# Nanobody substitutions against a Neptunomonas ABM domain-containing protein

The target is an ABM domain-containing protein from Neptunomonas.

Target sequence: MTGVVEVVTFRLAEGFTEMDVAKTCEGINTLLETQAGFQYRSQSHDGKGNWFDIIYWENMQAAHAGSAVFMEHPAGKALCTLIDENTCVVRHMPVLTSTMACEASNQSA

Starting nanobody, numbered sequentially along the chain: QVQLVESGGGLVQAGGSLRLSCAASGFTFSSRNMYWYRQAPGKEREWVAAIYSDGITKEYADSVKGRFTISRDNAKNTVYLQMNSLKPEDTAVYYCYVQLSGAYWGQGTQVTVSA

In silico complex, binder last:
Amino acid sequence: MTGVVEVVTFRLAEGFTEMDVAKTCEGINTLLETQAGFQYRSQSHDGKGNWFDIIYWENMQAAHAGSAVFMEHPAGKALCTLIDENTCVVRHMPVLTSTMACEASNQSA
Amino acid sequence: QVQLVESGGGLVQAGGSLRLSCAASGFTFSSRNMYWYRQAPGKEREWVAAIYSDGITKEYADSVKGRFTISRDNAKNTVYLQMNSLKPEDTAVYYCYVQLSGAYWGQGTQVTVSA
Repeated sequence: MTGVVEVVTFRLAEGFTEMDVAKTCEGINTLLETQAGFQYRSQSHDGKGNWFDIIYWENMQAAHAGSAVFMEHPAGKALCTLIDENTCVVRHMPVLTSTMACEASNQSA
Repeated sequence: QVQLVESGGGLVQAGGSLRLSCAASGFTFSSRNMYWYRQAPGKEREWVAAIYSDGITKEYADSVKGRFTISRDNAKNTVYLQMNSLKPEDTAVYYCYVQLSGAYWGQGTQVTVSA
């Protein structure tokens, strides 16, 4: 599987919690599913206030196009208002190898 | 107040060169990735190039690889786009972009490449 991984790391602005972030998830997932080249999203945190949003895209153009749409869409803005902007870091990297356990195919066993 | 001000656009013949500049203020420039996008008439805005805060990691759209070079000068809070071997299809408004708590775009600078 070739593609691009987008890794976004951030901390929350003062006064926001994990529950506030959770409320943004459905809207963002719905938005991303409409974006050309979107493949997968996983969001996690380390329990110490550091959040990790990991998104797989078909290519670099799709990643950047999707990111720009995200930042202007109400679903994306909902998450962005929770983030301490001084802590937000974005990286894009080519995916060299990837493996998915038993769910990467629509072919049933 | 976040501001991005592009300059350096103009009219140029195919095969020519232009250098765009984007002066940034209102945020910690050296800690942020910076981006160029463009929008041709009747088309959606498309990504052109990115440069990471490290000033070394750079990414380019396939349509401009080998012709365009993105760079930055953290002392001047400025990002640049050197455009060589310009083609008529490069004609667009070019926008500087940064992602903070929201999307911040410059006003754009027009680049017109005549055949």

Every structure and binding outcome described here comes from computation rather than experiment.

## Design 1

What does Y52G + S101R do, when binder Y52 rests on target R91 and hydrogen-bonds to the H92 backbone, and binder S101 bonds to target E85 through both backbone and side chain?

Result: Predicted affinity falls relative to the starting nanobody, which remains the current lead. G52 makes no lasting contact, and R101 keeps the backbone bond and packing but lacks serine's side-chain bond. Either loss could be responsible.

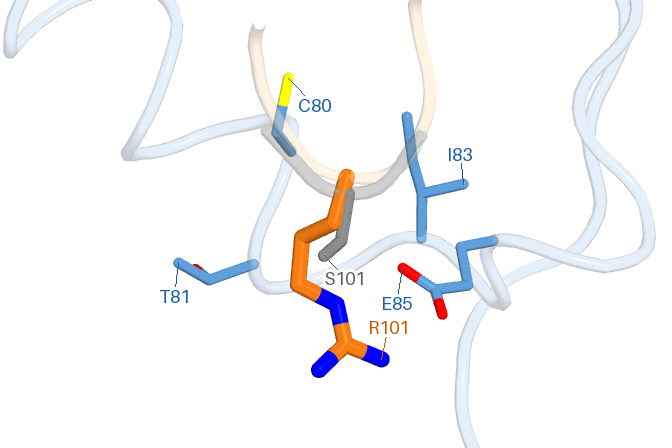
S101R beside target C80, I83 and E85, with the old side chain gray, the new one orange and target residues blue. The close-ups each come from a single predicted structure, whose polar contacts are dashed; some don't hold up in repeat predictions, and the text doesn't count them.

## Design 2

Binder R32 hydrogen-bonds to the backbone of target E85 and C88, while binder S101 also holds E85. How does R32V + S101Y fare?

Result: The pair is computed to be strongly unfavorable, and the nanobody cannot be reliably placed. Valine's side chain cannot donate arginine's hydrogen bonds, and tyrosine may be too bulky for serine's site.

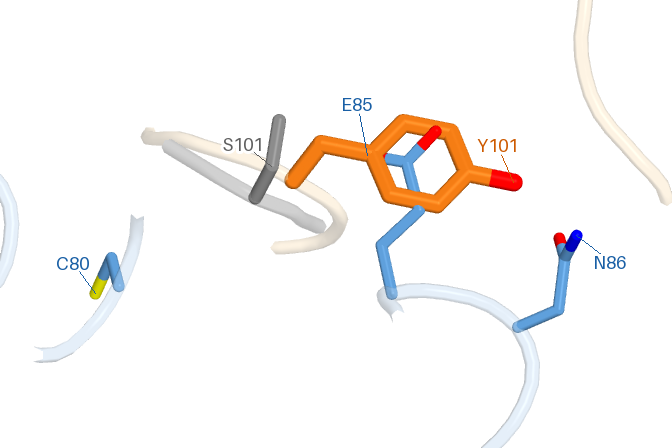
S101Y overlaid on the earlier design's pose, with target C80, E85 and N86.

## Design 3

What follows from N33T + Y97F, given that binder N33 hydrogen-bonds to the target V90 backbone and binder Y97 grazes target S67, A68 and M71?

Result: This is a much poorer predicted binder, with no dependable binding geometry. The shorter threonine may fail to reach the target strand, although removing the tyrosine hydroxyl could also matter.

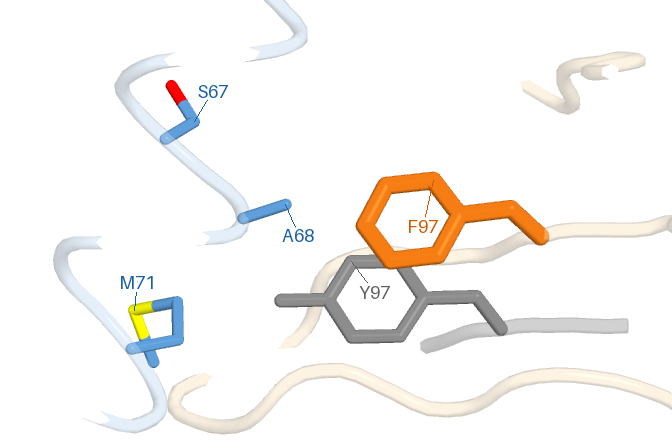
Y97F with target S67, A68 and M71.

## Design 4

In the binder's CDR3 loop, S101 bonds to target E85 and G102 brushes target M71. What happens with S101P + G102R?

Result: The design is predicted to bind more weakly. P101 lies against target C80, I83, E85 and C88, while R102 makes only glancing contacts. Proline has neither a backbone NH nor a hydroxyl, and its packing probably fails to replace the bonds to E85.

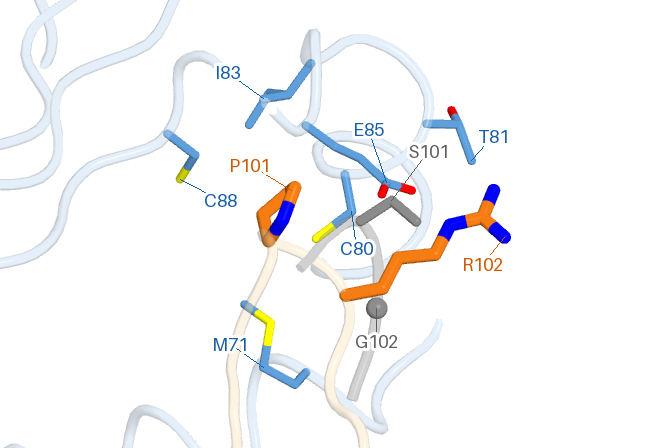
S101P + G102R among target M71, C80, I83, E85 and C88.

## Design 5

How does E59Y + A103N compare, when binder E59 contacts target M60 and hydrogen-bonds to H64, and binder A103 sits against target M71 and E72?

Result: Predicted affinity falls steeply, and no trustworthy complex emerges. Both side chains grow, so crowding against the target's helices is plausible.

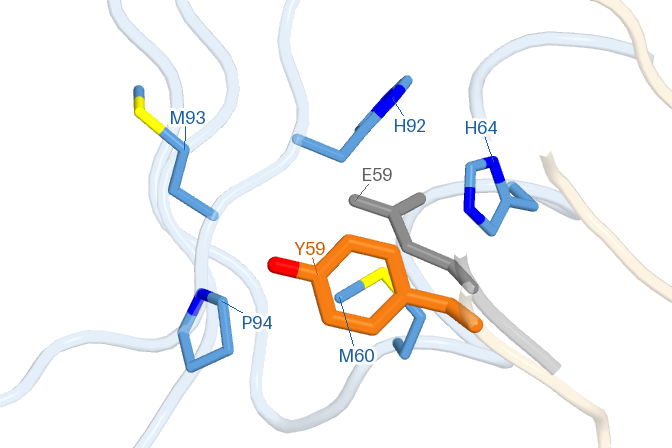
E59Y near target M60, H64, H92 and P94.

## Design 6

Binder Y35 leans on target H64, and binder Y52 engages target R91 and H92. What does Y35L + Y52W bring?

Result: Binding is predicted to be far weaker, with the nanobody's position unresolved. Leucine gives up an aromatic ring against histidine, and tryptophan adds bulk while lacking tyrosine's hydroxyl. Either might disrupt the fit.

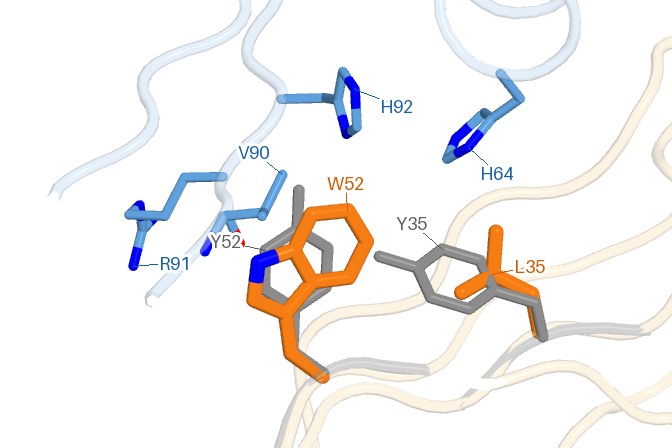
Y35L + Y52W superimposed on the earlier design's pose, with target H64, V90, R91 and H92.

## Design 7

E59L + S101F replaces the binder's polar partners for target H64 and E85, respectively, with hydrophobic residues. What is the effect?

Result: The substitutions are computed to be highly unfavorable, leaving no reliable model of the interface. Neither new side chain can hydrogen-bond, and phenylalanine may also crowd the area around target E85.

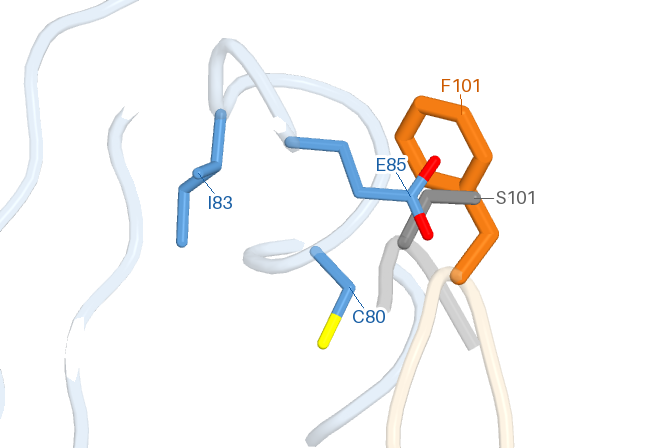
S101F beside target C80, I83 and E85.

## Design 8

What comes of Y97W + S101N, where binder Y97 lightly touches target S67, A68 and M71, and binder S101 bonds to target E85?

Result: It is a poorer predicted binder. W97 settles against target S67 and M71, but binder Q99 loses its hydrogen bond to S67, perhaps displaced by the larger ring. N101 keeps the backbone bond to E85 without the side-chain one.

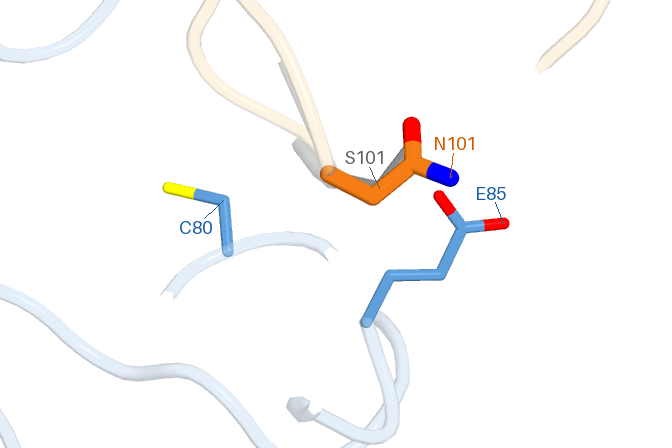
S101N with target C80 and E85.

## Design 9

Y52H + S101G shrinks the binder's ring at target R91 and H92 and removes its hydroxyl at target E85. How does the prediction respond?

Result: Predicted affinity is about unchanged, and the current lead stays. H52 and G101 only skim the target, and binder E59 loses its bond to target H64. However, binder G102 now bonds to E85 through its backbone, while binder L100 and Q99 meet target E85 and V90, respectively. Glycine may let the loop adjust and compensate.

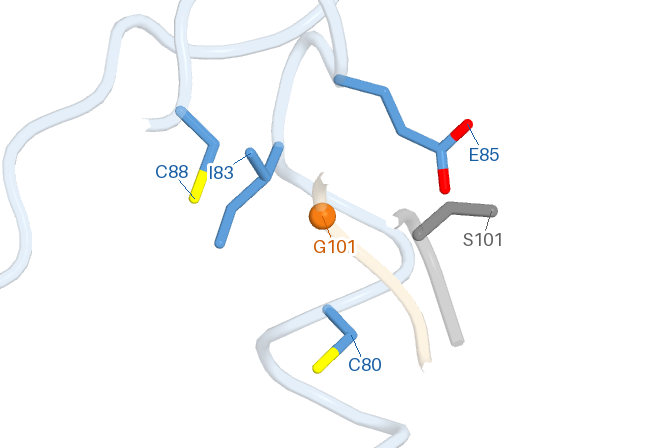
S101G near target C80, I83, E85 and C88.

## Design 10

Binder Y97 grazes target S67, A68 and M71, and binder G102 also brushes M71. What does Y97F + G102D do?

Result: Predicted affinity falls. F97 has no persistent contact, D102 just reaches target M71 and K77, and binder Q99 again loses its bond to target S67. Together with design 8, this suggests that Y97 helps position Q99.

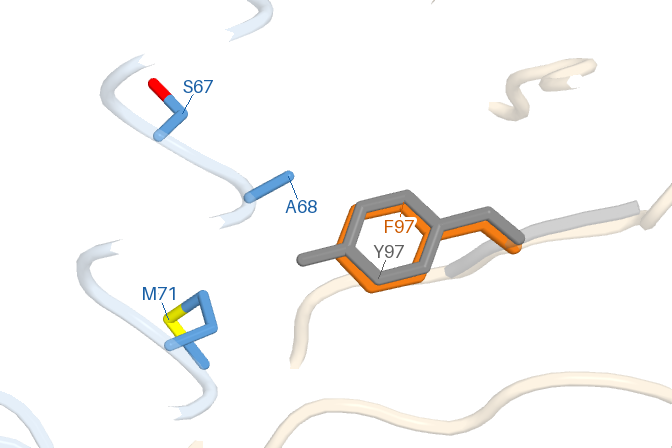
Y97F alongside target S67, A68 and M71.

## Design 11

What about G102R + A103G, when binder G102 skims target M71 and binder A103 rests on both M71 and E72?

Result: The pair is computed to be roughly neutral and is not kept. Each new residue touches M71 only lightly, suggesting that alanine's packing is dispensable here.

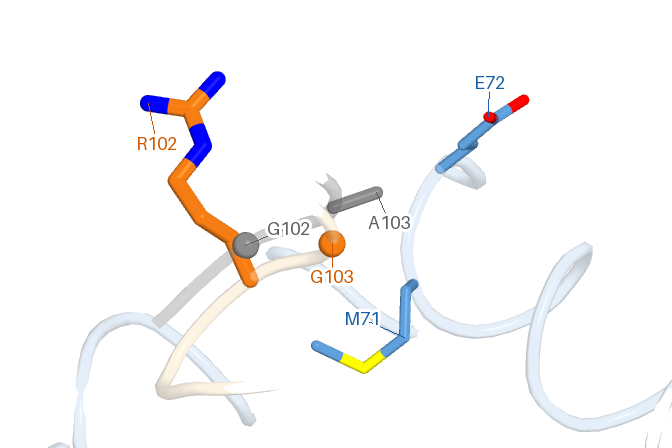
G102R + A103G with target M71 and E72.

## Design 12

Binder R32 bonds to the backbone of target E85 and C88, and binder S101 bonds to E85. How does R32L + S101E perform?

Result: The nanobody is predicted to bind more weakly. L32 has no stable contact, while E101 loses serine's hydrogen bonds and puts a negative charge beside target E85. Repulsion probably compounds the missing bonds.

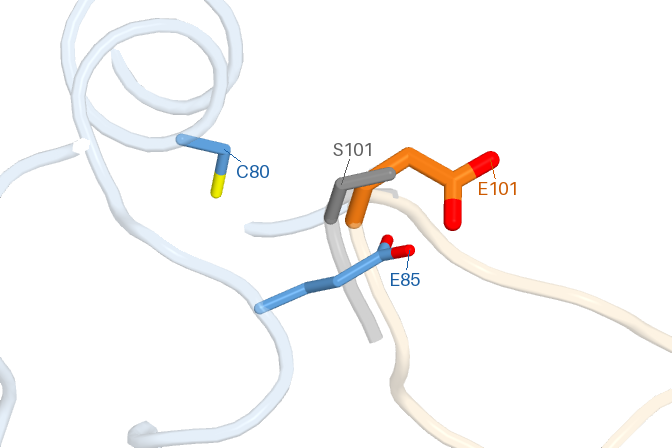
S101E next to target C80 and E85.

## Design 13

What happens when Y52S + A103L shortens the binder side chain at target R91 and H92 and lengthens the one at target M71 and E72?

Result: Predicted affinity drops sharply, and the binding arrangement becomes uncertain. Serine probably cannot span tyrosine's distance to the target strand, and leucine may not fit alanine's space.

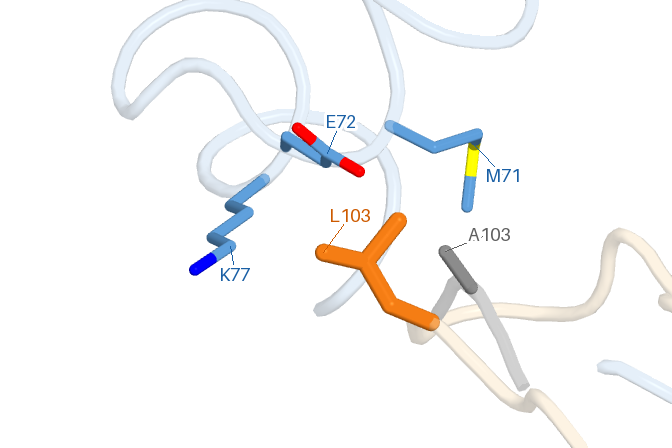
A103L near target M71, E72 and K77.

## Design 14

Binder R32 and S101 both hydrogen-bond to target E85, with R32 also reaching target C88. Where does R32S + S101L land?

Result: It is a far poorer predicted binder, without a credible docked structure. Serine is likely too short to replace arginine, and leucine may crowd position 101, as suspected for tyrosine and phenylalanine.

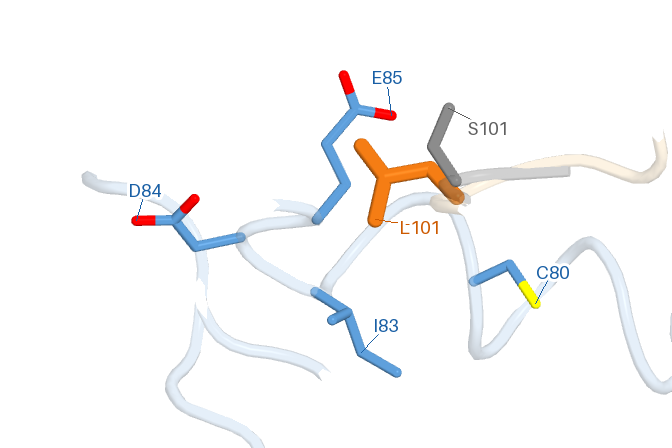
S101L placed on the earlier design's pose, with target C80, I83, D84 and E85.

## Design 15

What does R32K + T57S change, given that binder R32 holds the backbone of target E85 and C88, while binder T57 has no regular partner?

Result: Predicted affinity rises, and this becomes the current lead. K32 retains the bond to E85, and S57 lightly touches target R91. Binder D54 gains a salt bridge with R91, and binder Y97 now rests on target A68. Lysine preserves a long, positive hydrogen-bond donor, while serine may make room around R91, but their contributions cannot be separated.

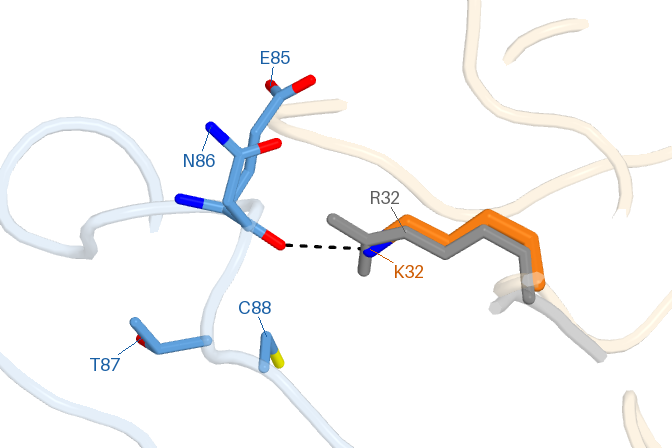
R32K beside target E85, N86, T87 and C88.

## Design 16

In the current lead, Y52 engages target R91 and H92, and Y97 sits on target A68. What follows from Y52R + Y97F?

Result: The pair is computed to be very unfavorable, and no convincing placement is found. Arginine may be repelled by target R91, though Y97F also appears in earlier designs with weaker predicted binding.

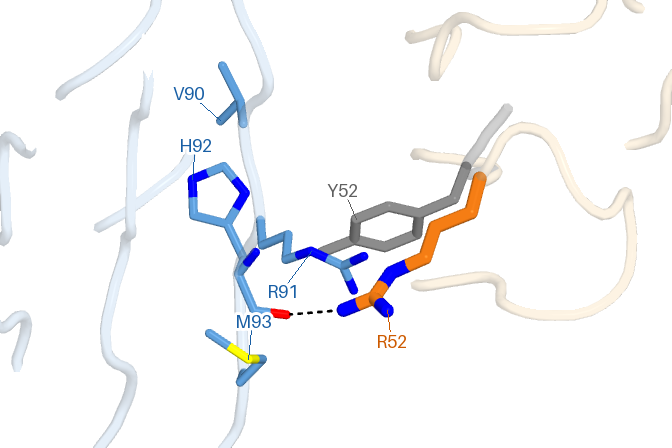
Y52R with target V90, R91, H92 and M93.

## Design 17

G102A + A103G shifts a methyl group along the binder loop, where G102 brushes target M71 and A103 contacts target M71 and E72. Does that matter?

Result: The design is predicted to bind more tightly and becomes the current lead, retaining K32 and S57. Both new residues merely graze M71, so the contacts do not explain the gain.

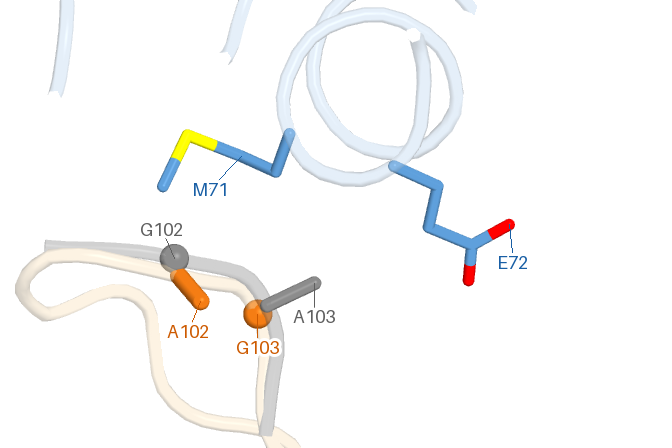
G102A + A103G beside target M71 and E72.

## Design 18

Binder S31 has no consistent contact, while binder Q99 hydrogen-bonds to target S67 and lies against M71. How does S31L + Q99E fare?

Result: It is a better predicted binder, and both substitutions join the current lead. L31 just reaches target N86, and E99 keeps glutamine's contacts. Binder Y52 gains a further bond to target H92, while binder S101 loses its side-chain bond to target E85. Glutamate may accept a stronger hydrogen bond from S67, but leucine could contribute too.

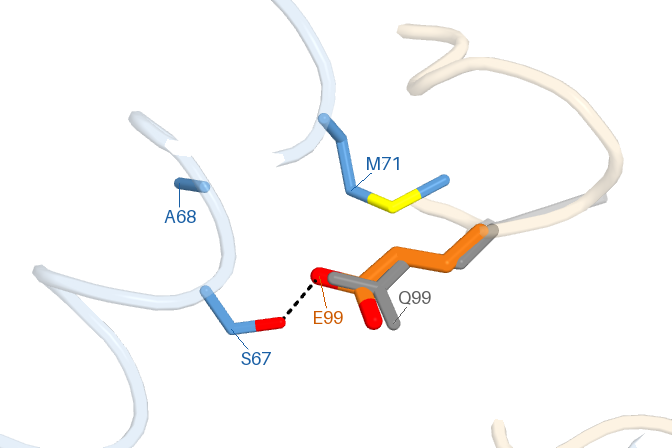
Q99E near target S67, A68 and M71.

## Design 19

What does Y52K + G103A do, when binder Y52 rests on target R91 and H92 and bonds to H92's backbone and side chain, while binder G103 skims target M71?

Result: Predicted affinity falls greatly. K52 keeps only the bond to the H92 side chain, and binder S57 loses a hydrogen bond to target R91. A103 regains packing on target M71 and E72, and binder E59 bonds to target H64. Since earlier leads tolerate A103, replacing the ring with a positive charge near R91 is the likelier cause.

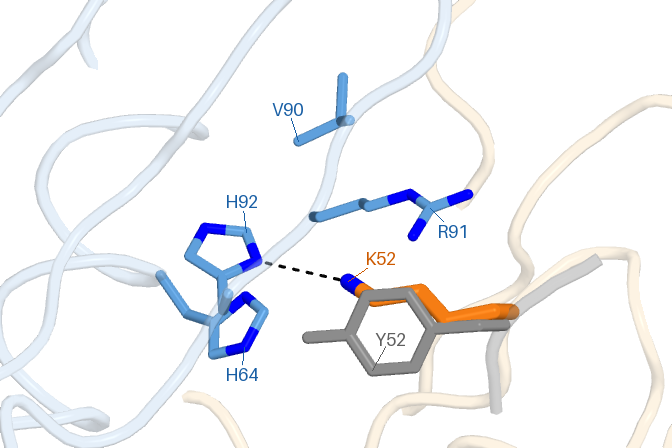
Y52K among target H64, V90, R91 and H92.

## What does this target want from a binder?

The best design comes from design 18, carries S31L + R32K + T57S + Q99E + G102A + A103G, and is predicted to bind much more tightly than the starting nanobody, with a confidently modelled interface.

Final sequence: QVQLVESGGGLVQAGGSLRLSCAASGFTFSLKNMYWYRQAPGKEREWVAAIYSDGISKEYADSVKGRFTISRDNAKNTVYLQMNSLKPEDTAVYYCYVELSAGYWGQGTQVTVSA

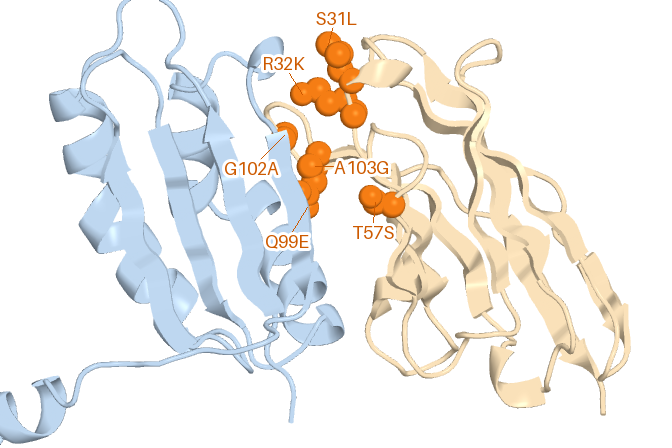
The whole final complex, with the target pale blue, the binder pale orange and side chains that differ from the start as orange spheres.

Along the target strand from V90 to H92, the predictions favor binder Y52 for combined packing and hydrogen bonding, supported by the small polar N33 and S57. Around target E85, they favor a long, positive donor at binder position 32 and a small residue with a free backbone NH at 101.

The target's helical surface from M60 to E72 is met by the binder aromatics Y35, Y37, W47, Y97 and W105, although positions 37, 47 and 105 are never varied. Here the predictions favor keeping binder E59 against target M60, a hydrogen-bond acceptor at 99 facing target S67, and small residues at 102 and 103.

They argue against bulky or acidic residues and proline at binder position 101, short or hydrophobic residues at 32, positive or tiny residues at 52, and replacing Y97. Because every design changes a pair of residues, these preferences for individual positions remain inferences.